The target was cold shock-like protein CspA.

Target sequence: MDTGTVKWFNETKGFGFISPDNGGDDLFAHFSEIRGTGFKTLTDNQKVSYEVKRGPKGLQASNITPL

Starting nanobody (VHH), numbered sequentially along the chain: QVQLVESGGGLVQAGGSLRLSCAASGRTSSIKIVGWFRQAPGKEREIVGAIRLSDDSTYYADSVRGRVTISRDYAQNTVYLQMNSLKPEDTAVYYCAALSRDTTFNDYLVIAMDYWGQGTQVTVSS

Folding the sequences together gives this model.
Amino acid sequence: MDTGTVKWFNETKGFGFISPDNGGDDLFAHFSEIRGTGFKTLTDNQKVSYEVKRGPKGLQASNITPL
Amino acid sequence: QVQLVESGGGLVQAGGSLRLSCAASGRTSSIKIVGWFRQAPGKEREIVGAIRLSDDSTYYADSVRGRVTISRDYAQNTVYLQMNSLKPEDTAVYYCAALSRDTTFNDYLVIAMDYWGQGTQVTVSS
Repeated sequence: MDTGTVKWFNETKGFGFISPDNGGDDLFAHFSEIRGTGFKTLTDNQKVSYEVKRGPKGLQASNITPL
Repeated sequence: QVQLVESGGGLVQAGGSLRLSCAASGRTSSIKIVGWFRQAPGKEREIVGAIRLSDDSTYYADSVRGRVTISRDYAQNTVYLQMNSLKPEDTAVYYCAALSRDTTFNDYLVIAMDYWGQGTQVTVSS
């Protein structure tokens, strides 16, 4: 489990990027990886936990859980 | 709100060069990243390279590294893609695109872009 801060999230398109707390490149965040019920969205500067997985275009966040 | 128009495409022989232009109009002050992308028939659109407008730092895909250069003209709101040593596999429709948010350069930019141009055809004959 890793933690980070949502750098920005585009609600209309359903994706954004997470800035890892421990540094490094921004991680792609797709709405389908957000855990929970209701609207699957994130807000700028929101704290989250996640797991890193390698996607087809590079690293992305999975199992994204608001903190 | 932002409009992008590509120009400079055409037919060129292998080994030749072309410079593509991407002219931006509208609310251009919000743009943080401009990228060049291409799509060959039957293939997915892929990144060619990108430039961050705050510091002119650039990124190039491995398939074109060493053969392309991205630059800009601040006065004209224009970003250029200089392509050299062209190969038949470079044949594609080339698009410029713009993003109003900053992020690290990566291949997810093809998904992230806010605005797209209509594209310009580049055909490289053998």

All structures and effects described here are unverified predictions, computed rather than measured.

With L99→N in place in the binder's CDR3, predicted binding was much weaker than for the starting design. L99 had only grazed target W8, yet the asparagine variant could not be placed reliably on the target. So slight a contact hardly explained the loss, and the leucine may instead have provided hydrophobic support at the base of the loop. The starting sequence remained the working design.

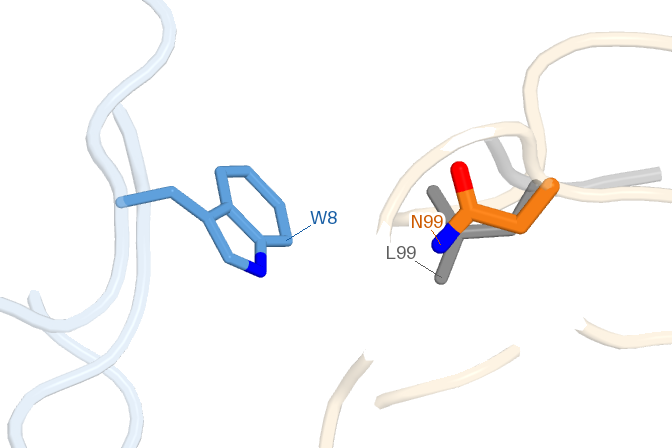
L99→N beside target W8, with the old side chain in gray, the new one in orange and target residues in blue. The close-ups each come from a single predicted structure, whose polar contacts are dashed; the text follows the consensus of the predictions, so the two can differ.

When the binder took on Y108→N, its modelled engagement with the target was severely impaired. Y108 had packed against target F17, F28, K57 and G58 while hydrogen bonding to the G58 backbone and to Q60. Asparagine can form hydrogen bonds but has neither the reach nor the aromatic face of tyrosine, which probably explains why no dependable complex emerged. The mutation was discarded.

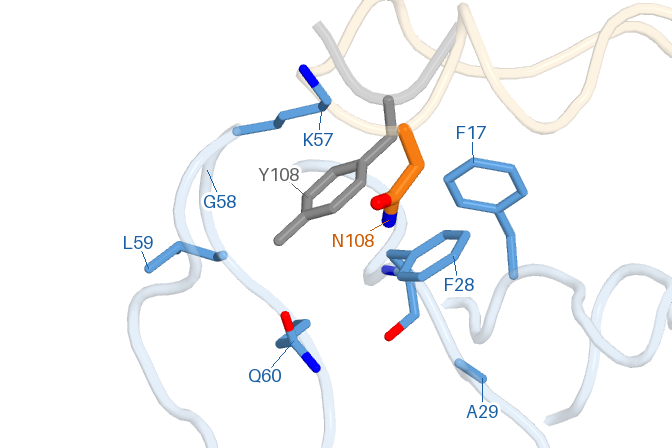
Y108→N superposed on the earlier pose, with target F17, F28, K57, G58 and Q60.

For R101→N, predicted binding held at about the level of the working design. The arginine had rested on target W8 and formed a salt bridge with target D44, whereas asparagine kept only the W8 contact. The salt bridge therefore seemed to contribute little, as is common for ion pairs exposed to water. With nothing gained, R101 was retained.

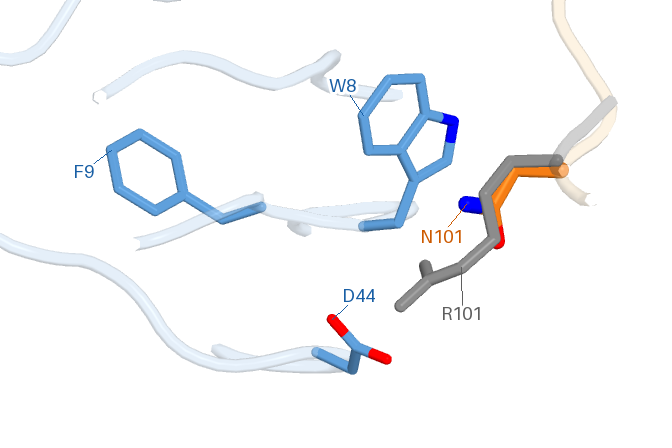
R101→N near target W8, F9 and D44.

The computed consequence of T103→L was strengthened binding. Threonine had touched target F17 and hydrogen bonded to target D26. Leucine gave up that bond and packed against both residues, while the binder's neighboring T104 gained a hydrogen bond to D26. A longer hydrocarbon side chain plausibly suited the F17 ring better, with the polar needs of the aspartate met from the next position. This variant became the working design.

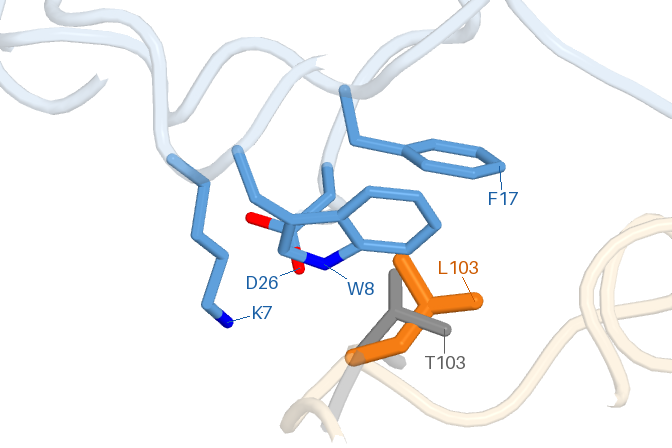
T103→L with target K7, W8, F17 and D26.

After L103→V/T104→Y/I111→M, the binder was expected to bind far more loosely, and no reliable pose was found. In the working design, L103 lay against target F17 and D26, and I111 against target F28 and K57. T104 packed on target D25 and D26 and held D26 through backbone and side-chain hydrogen bonds. A bulky tyrosine could have disrupted that close fit, but the effects of the mutations could not be separated, and all were dropped.

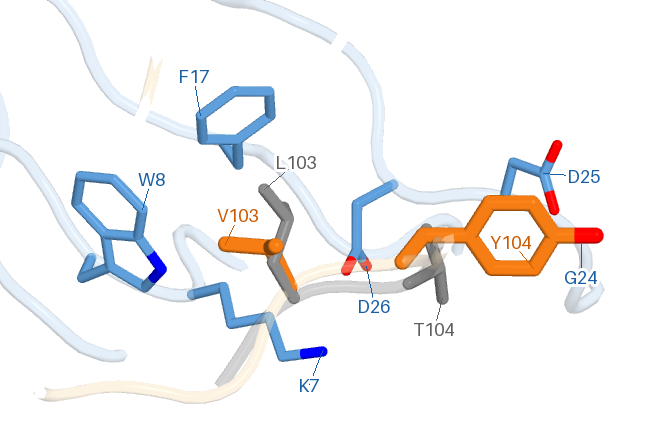
T104→Y and L103→V superposed on the earlier pose, with target F17, D25 and D26.

Mutant D102→N showed greatly diminished binding in the model and was rejected. D102 had hydrogen bonded to target W8 through its backbone, which asparagine could in principle also do, yet the variant had no well-defined position on the target. Because the side chains are nearly the same size, the result suggested a role for the negative charge, perhaps through attraction to nearby target K7.

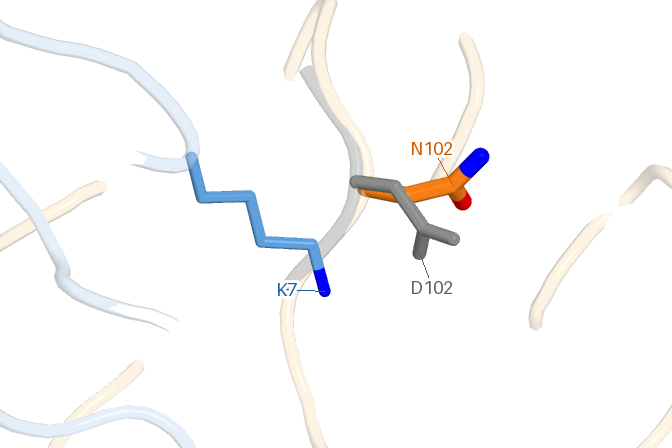
D102→N superposed on the earlier pose, beside target K7.

With N106→F in place, predicted binding was much weaker than for the working design. N106 had made only marginal contact with target D26, and the phenylalanine variant yielded no trustworthy complex. A large nonpolar ring may have been ill suited to this acidic edge of the site, or may have altered the shape of CDR3. The asparagine was kept.

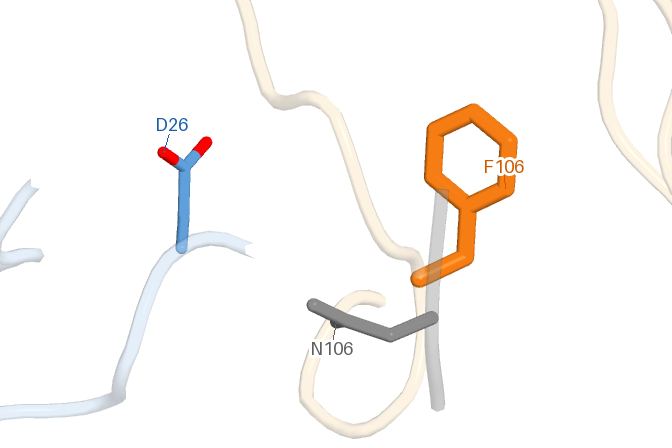
N106→F next to target D26.

When the binder took on D107→G, its predicted engagement with the target was enhanced. The aspartate had leaned against target K57 without forming a salt bridge. With glycine, that contact gave way to a hydrogen bond between the backbones of binder G107 and target K57. Glycine can adopt backbone angles that other residues resist, which probably let the loops meet more closely. G107 joined L103 in the working design.

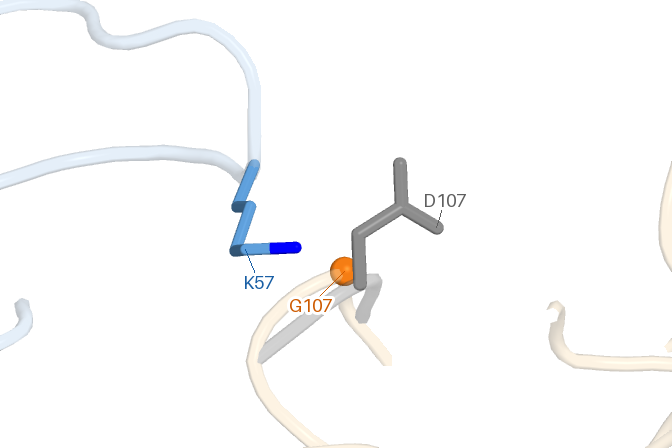
D107→G beside target K57.

For A112→V, computed binding worsened sharply. Alanine had sat against target W8 in the working design, whereas valine contacted target F15 and F17. The change spread along the binder: I111 lost target F15 and picked up K57, and L103 lost target D26. The branched side chain appeared too large for its place among the aromatic rings, shifting its neighbors as a result. A112 was retained.

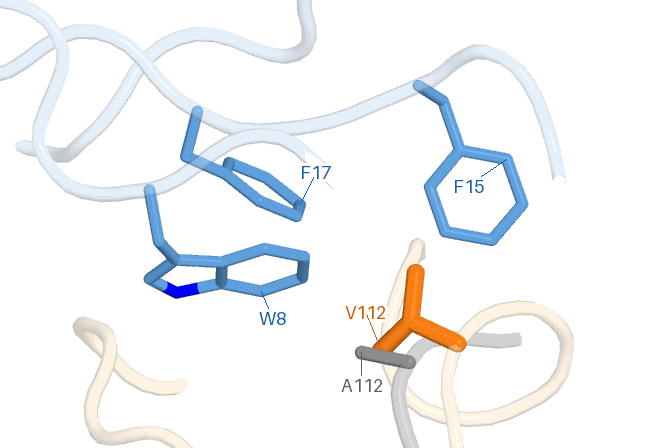
A112→V among target W8, F15 and F17.

The predicted consequence of R101→K was essentially preserved binding. Lysine still lay against target W8 but, despite its positive charge, did not reproduce the salt bridge to target D44. Together with the asparagine variant, this suggested that the position accepted quite different side chains that kept contact with W8. The working design was left unchanged.

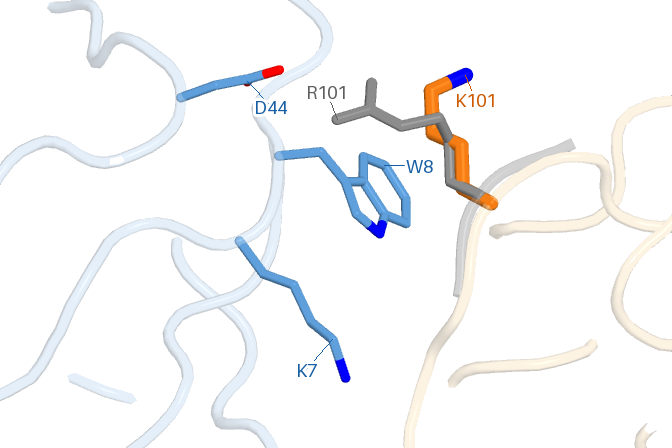
R101→K with target K7, W8 and D44.

After Y108→G, the binder was expected to hold the target far more loosely. By this stage the tyrosine packed on target L59 as well as F17, F28, K57 and G58, and still hydrogen bonded to the G58 backbone and Q60. Glycine removed the entire side chain and left no credible binding pose. As with asparagine, the loss pointed to Y108 as a central anchor, and it was kept.

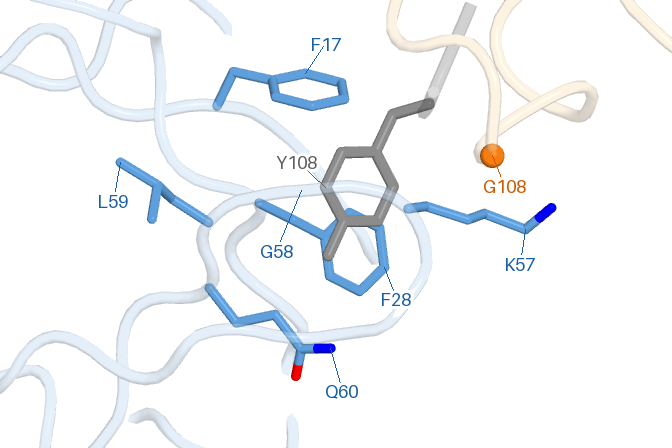
Y108→G superposed on the earlier pose, with target F17, F28, K57, G58, L59 and Q60.

Mutant L99→G had markedly diminished predicted binding and was set aside. The leucine's faint contact with target W8 disappeared, and binder L103 no longer packed on target D26. This effect further along the loop was consistent with L99 helping to hold CDR3 in shape, a task for which neither flexible glycine nor polar asparagine would be well suited.

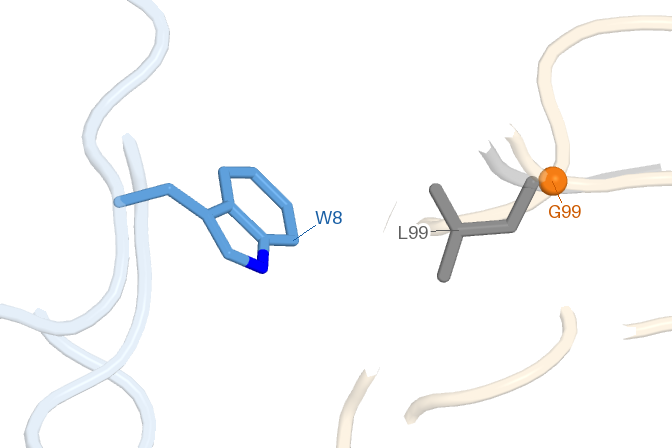
L99→G near target W8.

With L103→F/G107→S/I111→L in place, modelled binding was far weaker than for the working design, and the binder's position became uncertain. The mutations affected the packing of L103 on target F17 and D26, the backbone bond from G107 to target K57, and the packing of I111 on target F15 and F28. Phenylalanine added bulk, serine restricted the backbone and leucine moved a branch point. Any of these could have spoiled the fit, and none was carried forward.

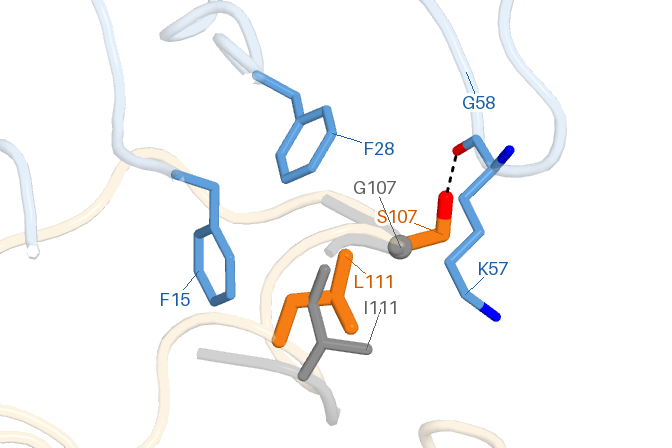
I111→L and G107→S with target F15, F28, K57 and G58.

When the binder took on L99→T/D102→W/L103→N, its computed engagement was severely impaired, with no convincing complex. The variant shortened the residue that brushed target W8, removed the charge from the residue whose backbone bonded to W8, and put a polar amide where leucine had met target F17 and D26. Each change was a plausible liability in light of earlier variants, but none was isolated here. The set was discarded.

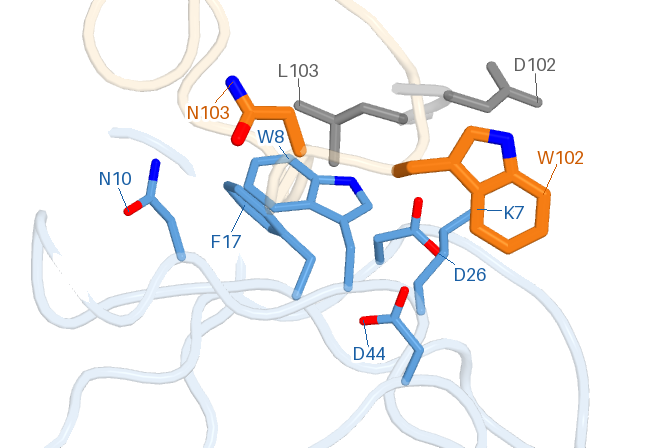
L103→N and D102→W superposed on the earlier pose, with target K7, W8, F17 and D26.

For D102→E, predicted binding improved. Glutamate made the same backbone hydrogen bond to target W8 as aspartate had, so the contacts did not account for the gain. The contrast with asparagine again suggested that negative charge mattered. The longer side chain may have brought that charge nearer to target K7, although no salt bridge was seen. E102 was added to the working design.

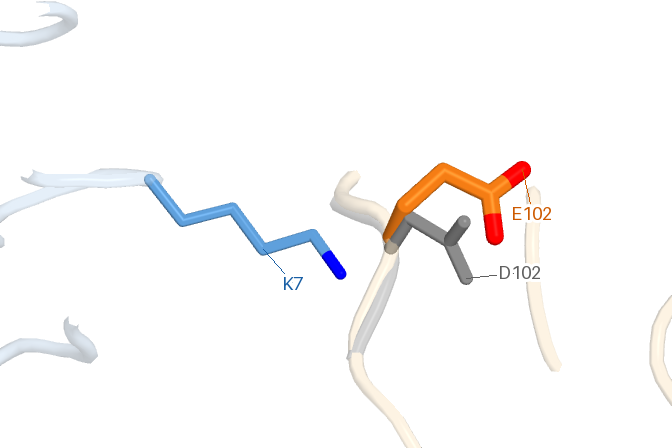
D102→E beside target K7.

The modelled consequence of L99→F/N106→V/V110→I was greatly weakened binding. F99 packed on target W8, with which the leucine by then had no steady contact. V106 met target D25, I110 kept the valine's contact with target K57, and binder D114 gained a salt bridge to target K13. These added contacts did not explain the decline. Strain within CDR3 was possible but could not be assigned to any single mutation, and the variant was rejected.

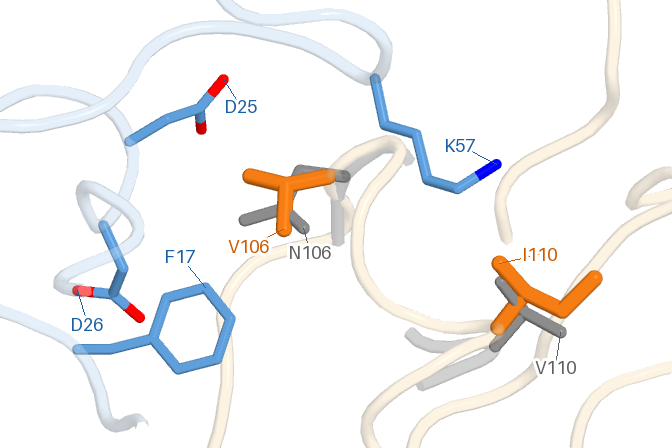
N106→V and V110→I with target F17, D25, D26 and K57.

After F105→V, the binder was predicted to bind much more loosely. F105 had only skimmed target D25, and valine made no lasting contact with the target. Binder Y108 also lost its packing on target L59. The phenylalanine ring may therefore have braced the loop that presents the tyrosine, contributing more than its own contact implied. F105 was retained.

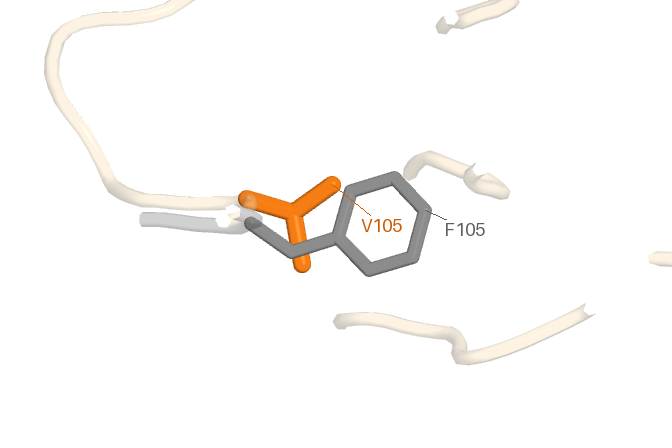
F105→V, with no target residue close enough to be drawn.

Mutant R101→H/T104→S/N106→T showed enhanced binding in the model. Histidine lay against target W8, as arginine had. Serine kept the hydroxyl group and reproduced the threonine's packing on target D25 and D26 and its hydrogen bonds to D26. T106 packed on D25, where asparagine had only grazed D26. That contact may have helped, but V106 had also made it in a much weaker variant, and the gain could not be credited to any one mutation. All three entered the working design.

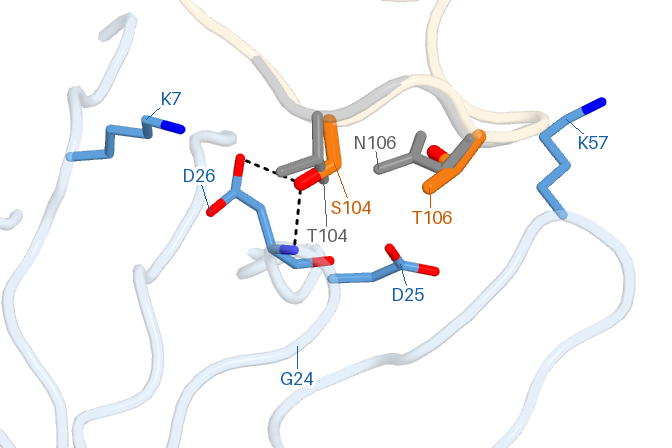
T104→S and N106→T with target G24, D25, D26 and K57.

With S104→P/G107→S/Y108→F in place, predicted binding was far weaker than for the working design, and no reliable pose remained. Proline lacks the hydroxyl and backbone NH with which S104 could bond to target D26, and serine may have hindered the backbone approach of position 107 to target K57. Phenylalanine kept the ring of Y108 but not its hydroxyl, the likely partner for target Q60 and the backbones of G58 and L59. The individual costs were unresolved, and the mutations were dropped.

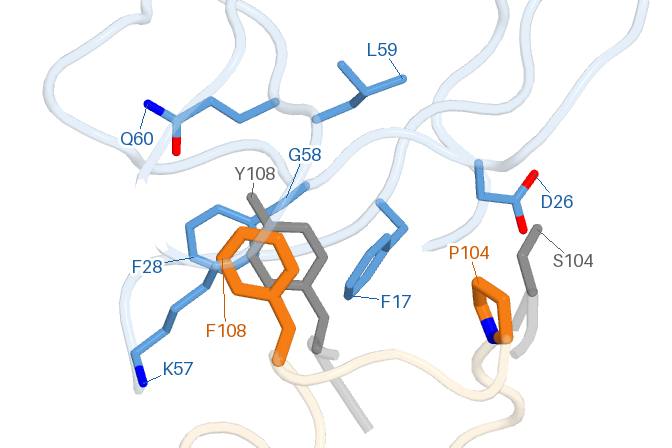
Y108→F and S104→P superposed on the earlier pose, with target F17, D26, F28, G58, L59 and Q60.

The best design overall carried R101→H/D102→E/T103→L/T104→S/N106→T/D107→G, all in CDR3. It was predicted to bind far better than the starting nanobody, with a confidently modelled interface.

Final sequence: QVQLVESGGGLVQAGGSLRLSCAASGRTSSIKIVGWFRQAPGKEREIVGAIRLSDDSTYYADSVRGRVTISRDYAQNTVYLQMNSLKPEDTAVYYCAALSHELSFTGYLVIAMDYWGQGTQVTVSS

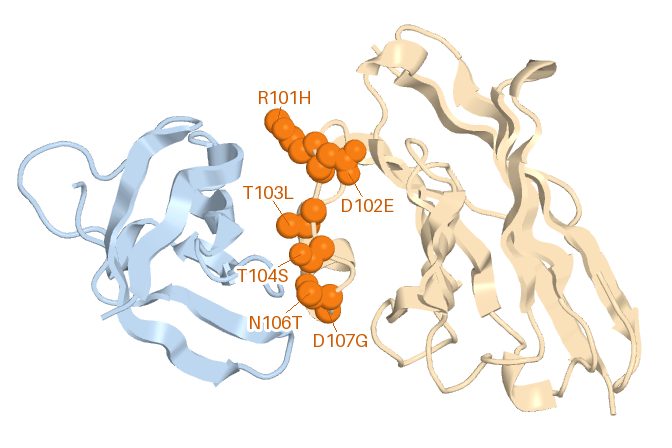
The final complex, with the target in pale blue, the binder in pale orange and the side chains that differ from the start as orange spheres.

Taken together, the predictions favored a CDR3 that covered the target's aromatic strand residues with closely fitted side chains and hydrogen bonded to the adjoining loops. On the binder, this meant tyrosine at 108 against target F17, F28 and the K57 to Q60 segment, leucine at 103 against target F17, and a small alanine at 112 beside target W8. Isoleucine at 111 covered target F15 and F28, although it was never varied alone. The target's acidic D25 and D26 were well matched by serine or threonine at 104 and accepted threonine at 106. Glycine at 107 allowed a backbone bond to target K57, complementing those from binder 102 to target W8 and from binder M113 to target K13. Position 102 favored an acidic residue, preferably glutamate, while 101 tolerated varied side chains against W8 and needed no salt bridge.

The predictions argued against shrinking binder Y108, neutralizing position 102, placing a large ring at 106 or enlarging A112. They also favored keeping L99 and F105, which had little direct contact with the target but probably maintained the shape of the binding loop.